Target, a carboxypeptidase regulatory-like domain-containing protein from Ralstonia solanacearum (possibly one domain of it): MLAALTCTAYPQGEDSPMNDAPLRGGTATKQNATLVVIVLGNHHPIVNADVQVSATVLSSEPQDLHRMTDANGRASFASIATGAFTVRVIATGWKTTKPHTTLNAGDNQLIIELEAEASQPR

Starting design, a 72-residue minibinder: SMRAASRREIAALLEELKRKGANPQRVRNYEAWFRRNFPGAEQGEEEAPMTEEELEDNRQVLATLRSMLREA

Predicted complex (target, then binder):
């Protein structure tokens, strides 16, 4: 076991921290952003909304990351690249929205407030 | 027109996903999106060209629907 490499006991869930050989081409590409998208409508969390996260430029392969929001209106994405992203939210009964955001390393949060589609009966 | 072509392709993918029973809640969300974004398709095809943003949205939706079909 050698110097610098002894810290593998808890690589913090991120792969390849800087102490590795990060210059192996794309091997050490930083995929160390986490995003929690919170979807609200009419003051309530929206469950089962489709949240899709796509990189605005394609530096990483076009990742079609998608999740349905849970009962608290949350969709969580881990181990995604940093950079500019578009987050698209589609939910029945609500107008689609497509905000842009920039993800930094570590934890990111985006709160999206949807507008109801047309005046539907309640 | 590009709107008509996009409408046809997206509608076909949605029909195929429904036929395969894939991810029905997600398919319903995309059907709602489709109705919202192509309303003129039923009441008369618009002549206006699609904006750059609309084209990008269509590309992303098509990619998503195709991915869902591969998983189905």
């Amino acid at each position: 076991m050698l110097a610098a490499l002894t810290c593998t006991a808890y690589p913090q869930g991120e792969d390849s921290p800087m102490n590795d050989a990060p210059l192996r081409g794309g091997t050490a590409t930083k995929q160390n952003a986490t995003l929690v998208v919170i979807v609200l409508g009419n003051h309530h969390p929206i469950v089962n909304a489709d949240v899709q996260v796509s990189a605005t430029v394609l530096s990483s392969e076009p990742q079609d990351l998608h999740r349905m929001t849970d009962a608290n209106g949350r969709a969580s994405f881990a181990s995604i690249a940093t950079g500019a992203f578009t987050v698209r939210v589609i939910a029945t009964g609500w107008k689609t929205t497509k905000p842009h955001t920039t993800l930094n390393a570590g934890d990111n949060q985006l709160i999206i407030e949807l507008e109801a589609e047309a005046s539907q009966p309640r | 027109s590009m709107r008509a072509a996009s409408r046809r392709e997206i509608a076909a993918l949605l029909e195929e996903l429904k036929r395969k029973g894939a991810n029905p809640q997600r398919v319903r969300n995309y059907e709602a999106w489709f109705r919202r974004n192509f309303p003129g398709a039923e009441q008369g095809e618009e002549e206006a060209p699609m904006t750059e943003e609309e084209l990008e949205d269509n590309r992303q939706v098509l990619a998503t629907l195709r991915s869902m079909l591969r998983e189905a």

The site on the target mixes strands and loops. The strands supply Asn48, Ala49, Asp50, Gln52, Ser54, His66, Met68, Arg88 and Ile90. The loops supply Val57 to Ser60, Pro62, Asp64, Ala91, Thr92, Trp94 to Lys98 and Glu117. A binder therefore meets greasy patches around Leu58, Met68 and Ile90, acidic spots at Asp50, Asp64 and Glu117, basic ones at Arg88, Lys95 and Lys98, and some exposed backbone. Nothing here was tested for binding at the bench: structures and effects alike are computed by a structure prediction model.

### Variant 1: Arg36→Gln

The edit is Arg36→Gln, on the binder's helix 2. The modelled interface improves greatly, and Gln36 enters the template. The starting design has no confidently placed pose, so the old arginine offers no contacts to compare. In the variant, the Gln36 side chain hydrogen-bonds to the backbone of the target's Trp94 and Thr96 and to the Thr96 side chain, and it lies against Lys95 and Glu117. A neutral amide probably suits this mix of exposed backbone and opposite charges.

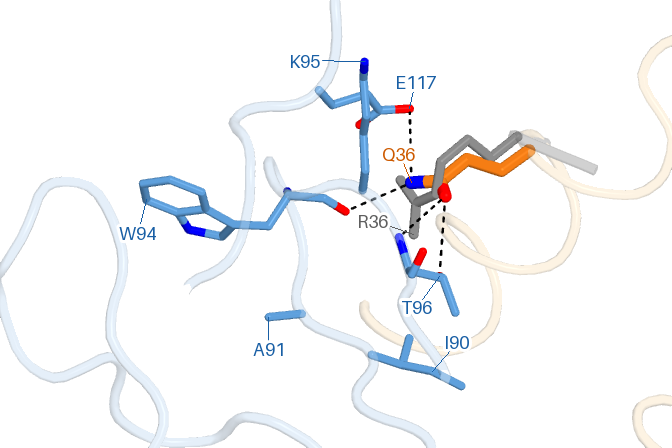
Arg36→Gln near the target's Trp94, Lys95, Thr96 and Glu117, with the old side chain in gray, the new one in orange and target residues in blue. Dashes in these pictures mark polar contacts in a single prediction; the text follows the consensus of the predictions, so the two can differ.

### Variant 2: Trp33→Phe

Here helix 2 carries the single edit Trp33→Phe. The modelled interaction holds level, and the template keeps Trp33. Both side chains rest on the target's Ile90 and Thr96. Elsewhere, the binder's Val61 now reaches Arg88 and its Ser67 hydrogen-bonds to His66, with no net benefit predicted. Phenylalanine is smaller but still aromatic and greasy, which may be enough for this surface.

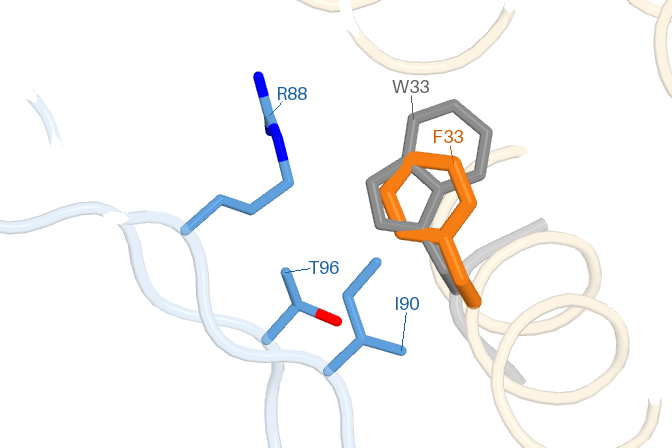
Trp33→Phe beside the target's Arg88, Ile90 and Thr96.

### Variant 3: Asn29→Gln

Asn29→Gln, also on helix 2, is predicted to bind far worse, so Asn29 stays. In the template, the Asn29 side chain hydrogen-bonds to the backbone of the target's Asn48 and Thr92 and to the Thr92 side chain, while it packs against Ile90. The residue's own backbone also bonds to Thr92. With glutamine, the model no longer settles on a confident pose. Both residues carry the same amide, so the extra length of glutamine is the likely problem.

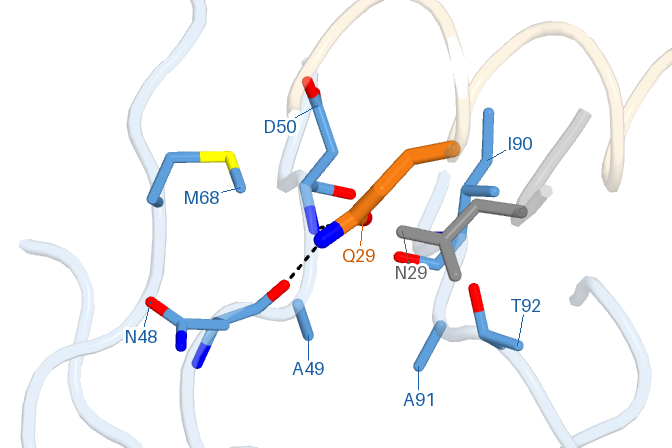
Asn29→Gln among the target's Asn48, Asp50, Ile90 and Thr92.

### Variant 4: Gln60→His

The edit Gln60→His moves to helix 3. The modelled interaction gets stronger, and His60 joins the template. Gln60 hydrogen-bonds to the target's Ser54 and Arg88, and its backbone bonds to Gln52. His60 gives these up, but it packs against Pro62, Asp64 and Arg88 and hydrogen-bonds to Asp64. The gain plausibly comes from a side chain that pairs a flat ring with polar character, next to a proline and an acid.

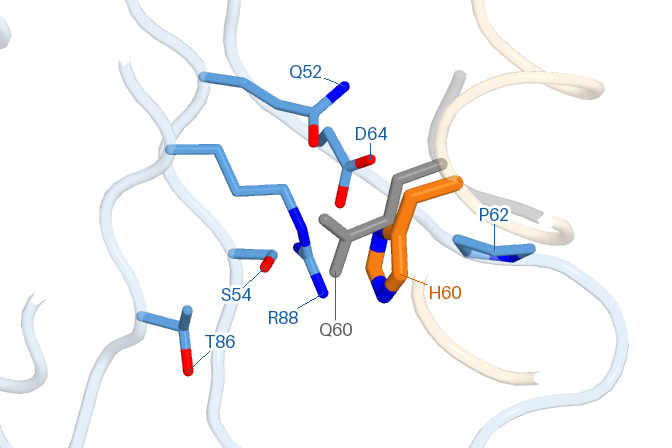
Gln60→His near the target's Gln52, Ser54, Pro62, Asp64 and Arg88.

### Variant 5: Gln36→Glu/Glu42→Leu/Arg59→Tyr

Three edits arrive together: Gln36→Glu on helix 2, Glu42→Leu in a loop and Arg59→Tyr on helix 3. The modelled interface deteriorates sharply, and the template is unchanged. Glu36 loses the hydrogen bonds to Trp94 and Thr96 and sits close to the target's Glu117. Residue 42 has no steady contact either way. Tyr59 leans on Leu58, where Arg59 makes only slight contact with Ser59 and Pro62, and His60 loses its packing on Pro62. Repulsion between two acids may contribute, though the edits cannot be separated.

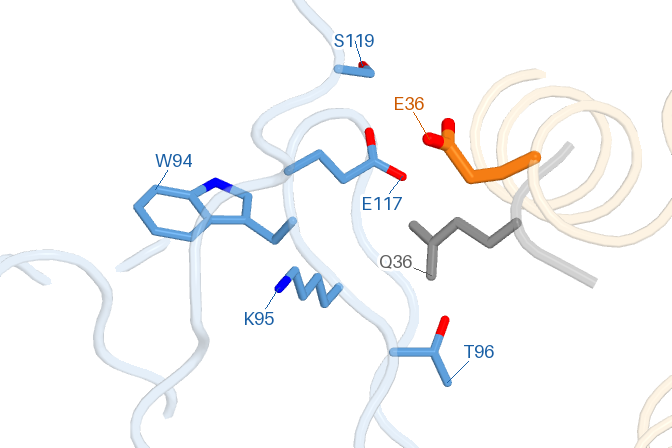
Gln36→Glu facing the target's Trp94, Lys95, Thr96 and Glu117.

### Variant 6: Glu56→Asp

With Glu56→Asp on helix 3, the modelled interaction is essentially unchanged, and Glu56 remains in the template. Glu56 only grazes the target's Arg88, whereas Asp56 is modelled in a salt bridge with it. That new contact brings no predicted benefit. Both side chains are acidic, so the local charge is the same, which may be why so little shifts.

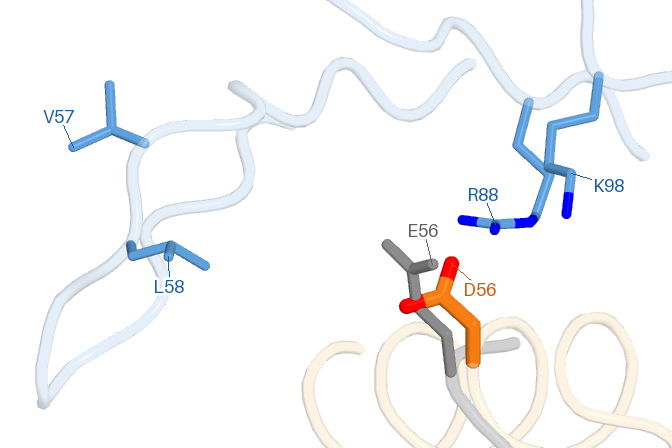
Glu56→Asp near the target's Val57, Leu58, Arg88 and Lys98.

### Variant 7: Glu56→Arg/His60→Gln/Val61→Glu/Thr64→Ser

All four edits lie on helix 3: Glu56→Arg, His60→Gln, Val61→Glu and Thr64→Ser. The variant is predicted to bind far worse and is not carried forward. Arg56 has no steady contact. Gln60 trades the contacts with Pro62 and Asp64 for a hydrogen bond to Arg88. Glu61 gains a salt bridge with Arg88, while Ser64 keeps the bond to Gln52 but loses the packing on His66. On helix 2, Arg28 and Tyr30 lose hydrogen bonds to Thr92 and Asp50, and the binder's Glu53 comes off Lys98. One new salt bridge evidently does not offset the rest, but no single edit can be blamed.

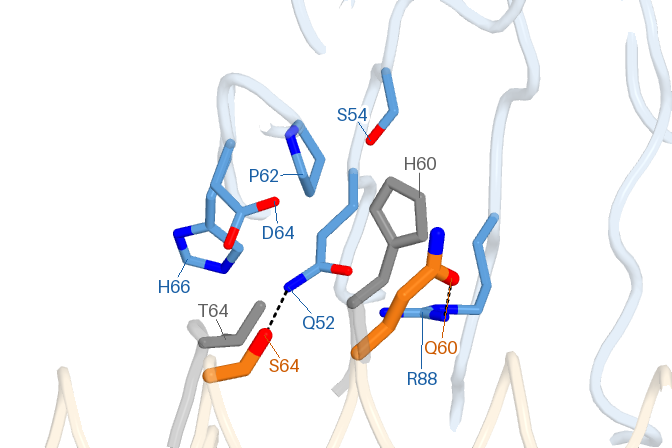
His60→Gln and Thr64→Ser near the target's Gln52, Ser54, Pro62, Asp64, His66 and Arg88.

### Variant 8: Ser67→Gln

Ser67→Gln sits toward the end of helix 3. The modelled interface stays as it was, and Ser67 is kept. Neither side chain makes steady contact with the target. Swapping one uncharged polar residue for another away from the surface would be expected to matter little.

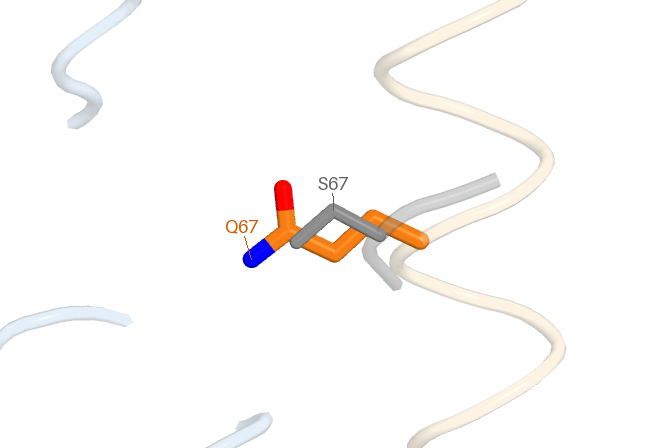
Ser67→Gln, with no target residue close enough to be drawn.

### Variant 9: Arg26→Glu/Phe34→Tyr/Val61→Ile

This variant joins Arg26→Glu and Phe34→Tyr on helix 2 with Val61→Ile on helix 3. The modelled interface improves, and all three edits enter the template. Arg26 has a salt bridge with the target's Asp50, and Glu26 replaces it with a like charge nearby. The hydrogen bond to His66 and the packing on Met68 survive. Residue 34 touches nothing steadily, and Ile61 only brushes Gln52 and Ile90. These contacts do not explain the gain, and the edits are not tested apart.

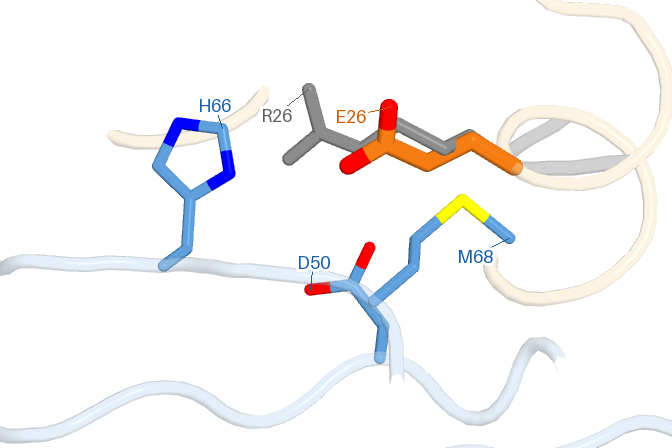
Arg26→Glu beside the target's Asp50, His66 and Met68.

### Variant 10: Tyr30→Lys

On helix 2, Tyr30→Lys weakens the modelled interaction severely, so Tyr30 stays. Tyr30 hydrogen-bonds to the target's Asp50 and packs against both Asp50 and Ile90. Lys30 forms a salt bridge with Asp50 and still lies on Ile90. Asn29 picks up contacts with Asp50 and Glu56 with Leu58, while His60 loses its hydrogen bond to Ser54. The added charge apparently does not make up for the lost aromatic ring.

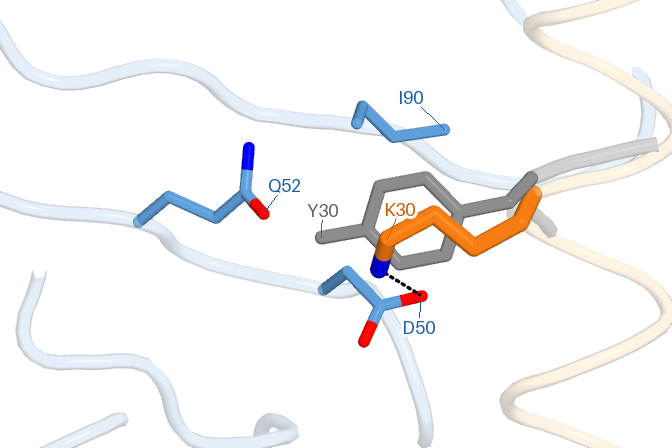
Tyr30→Lys facing the target's Asp50, Gln52 and Ile90.

### Variant 11: Lys20→Arg/Arg28→Ala/Trp33→Phe

Lys20→Arg on helix 1 is combined with Arg28→Ala and Trp33→Phe on helix 2. The variant is predicted to bind much worse, and the template stands. Yet the listed contacts are the same: residue 20 has none, the backbone of residue 28 still bonds to the target's Thr92, and residue 33 still covers Ile90 and Thr96. The contacts leave the drop unexplained. Trp33→Phe alone is neutral in an earlier template, which casts some suspicion on the other edits without settling the matter.

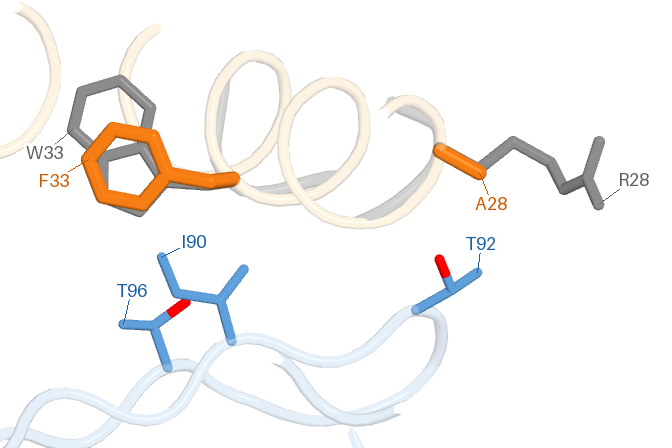
Trp33→Phe and Arg28→Ala near the target's Ile90, Thr92 and Thr96.

### Variant 12: Glu26→Val/Gln36→His/Asp57→Glu/His60→Arg

Four edits span two helices: Glu26→Val and Gln36→His on helix 2, Asp57→Glu and His60→Arg on helix 3. The modelled interface deteriorates drastically, with no confident placement left, and none is kept. At stake are Glu26's hydrogen bond to the target's His66, Gln36's bonds around Trp94, Thr96 and Glu117, Asp57's salt bridges with Arg88 and Lys98, and His60's bonds to Ser54 and Asp64. Arg60 would place a positive charge near Arg88, one possible fault among several.

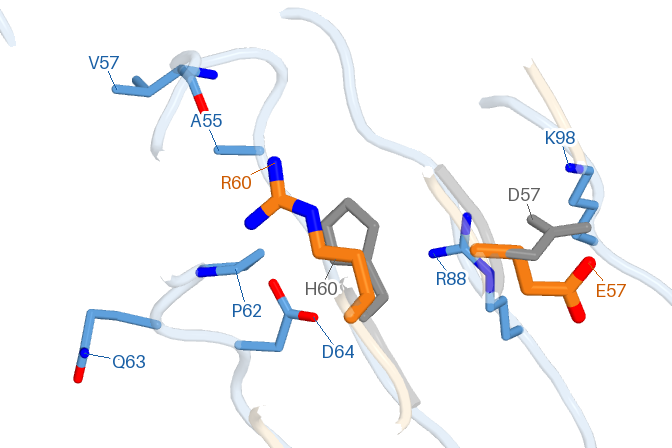
His60→Arg and Asp57→Glu, laid onto the earlier design's pose, near the target's Val57, Pro62, Asp64, Arg88 and Lys98.

### Variant 13: Ile10→Met/Arg28→Ala/Trp33→Ala

The edits are Ile10→Met on helix 1 with Arg28→Ala and Trp33→Ala on helix 2. The modelled interaction gets weaker, and the template is retained. Residue 10 has no steady contact, and the backbone bond from residue 28 to the target's Thr92 persists. Ala33 still meets Ile90 but no longer reaches Thr96, and the binder's Gln25 loses its packing on the target's Met68. Alanine's small size may leave the surface under-covered, though the other edits could share the cost.

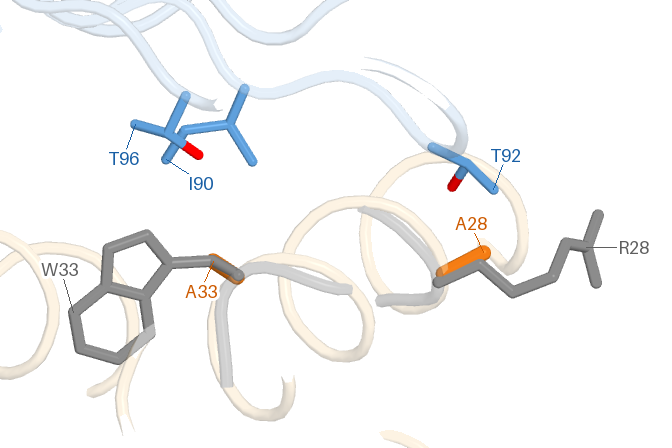
Trp33→Ala and Arg28→Ala near the target's Ile90, Thr92 and Thr96.

### Variant 14: Ala48→Arg/Leu55→Ile/Leu62→Ile/Ser67→Gln

Ala48→Arg lies in a loop, while Leu55→Ile, Leu62→Ile and Ser67→Gln lie on helix 3. The variant is predicted to bind better, and all four edits are carried forward. Residues 48, 55 and 62 have no steady contact before or after. Gln67 merely skims the target's Asp64 and His66. The binder's Met68 now packs on His66, whereas His60 comes off Arg88. Such small changes do not account for the gain, and its source among the four is unknown.

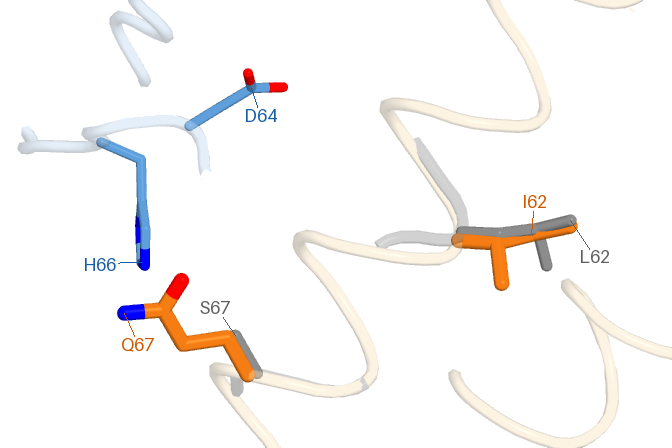
Ser67→Gln and Leu62→Ile near the target's Asp64 and His66.

### Variant 15: Glu26→Tyr/Glu56→Tyr/Arg59→Asn/His60→Tyr

Glu26→Tyr on helix 2 comes with Glu56→Tyr, Arg59→Asn and His60→Tyr on helix 3. The modelled interface becomes far poorer, and the template does not change. Tyr26 keeps its packing on the target's Asp50 and Met68 but loses the hydrogen bond to His66. Tyr56 makes only loose contacts, and Asn59 drops Ser60 and Pro62. Tyr60 packs on Gln52, Ser54 and Arg88 but gives up the bonds to Ser54 and Asp64. Tyr30 gains a bond to Gln52, while Thr64 leaves His66. Added aromatic bulk seems a poor substitute for the lost polar contacts, taken as a group.

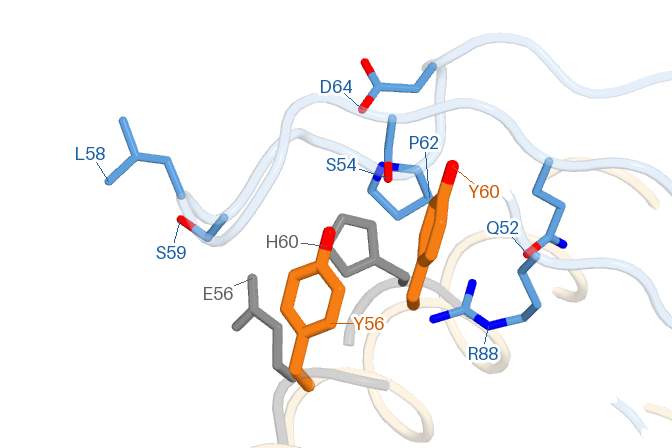
His60→Tyr and Glu56→Tyr near the target's Gln52, Ser54, Leu58, Pro62, Asp64 and Arg88.

### Variant 16: Gln36→Tyr/Glu56→Phe/Ala63→Leu/Thr64→Tyr

Gln36→Tyr on helix 2 joins Glu56→Phe, Ala63→Leu and Thr64→Tyr on helix 3. The variant is predicted to bind far worse, the pose is no longer confident, and the template stays put. The template has Gln36 bonded around the target's Trp94, Thr96 and Glu117, Glu56 on Leu58, Ala63 on Pro62, and Thr64 bonded to Gln52 and packed on His66. Every replacement is bulkier, so crowding is a reasonable suspicion, with no way to say where.

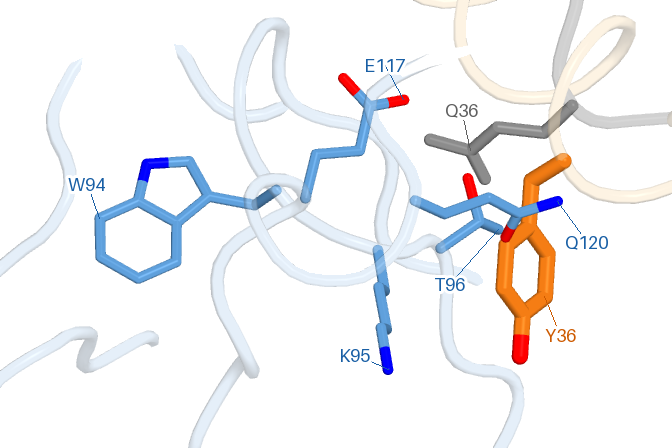
Gln36→Tyr near the target's Trp94, Lys95, Thr96 and Glu117.

### The best design

The overall best is the template set by variant 14, which is predicted to bind far better than the starting design: SMRAASRREIAALLEELKRKGANPQEVRNYEAWYRQNFPGAEQGEEERPMTEEEIEDNRHIIATLRQMLREA

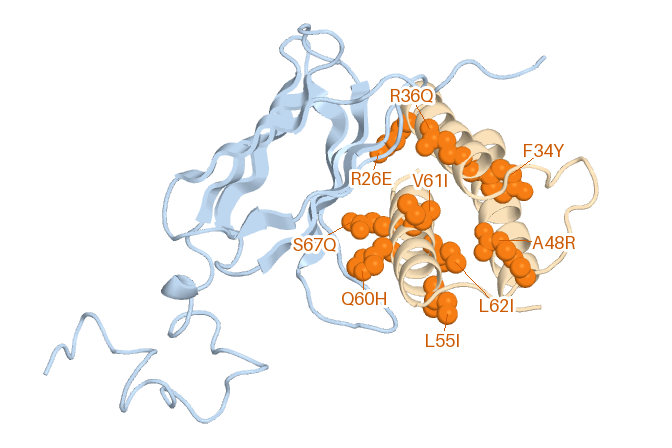
The whole final complex, with the target in pale blue, the binder in pale orange and the side chains that differ from the start as orange spheres.

### What this site wants

The predictions favor a helix 2 that pairs compact polar side chains with aromatic ones. Position 29 wants asparagine: even glutamine, tested alone, is heavily penalized. Position 30 wants tyrosine over Asp50 and Ile90, since lysine alone fares far worse despite its salt bridge. Position 36 wants glutamine for the backbone near Trp94 and Thr96. It far outranks arginine, and glutamate, histidine and tyrosine appear only in losing combinations. Position 33 accepts tryptophan or phenylalanine, while alanine is doubtful.

On helix 3, histidine at 60 is favored over glutamine beside Pro62 and Asp64; arginine and tyrosine there occur only in losing groups. Acids at 53 and 57 answer the basic Arg88 and Lys98, and position 56 tolerates either acid. Small Ala63 and Thr64 fit against Pro62, Gln52 and His66, and bulkier replacements are suspect, though never tested singly.

Glutamate at 26 arrives in a favorable group despite facing Asp50, so its own value remains open. Arg28→Ala is best avoided, as it appears only in losing combinations, for reasons the contacts do not show. Above all, the predictions caution against trading a well-fitted polar or aromatic contact for a new salt bridge or extra bulk.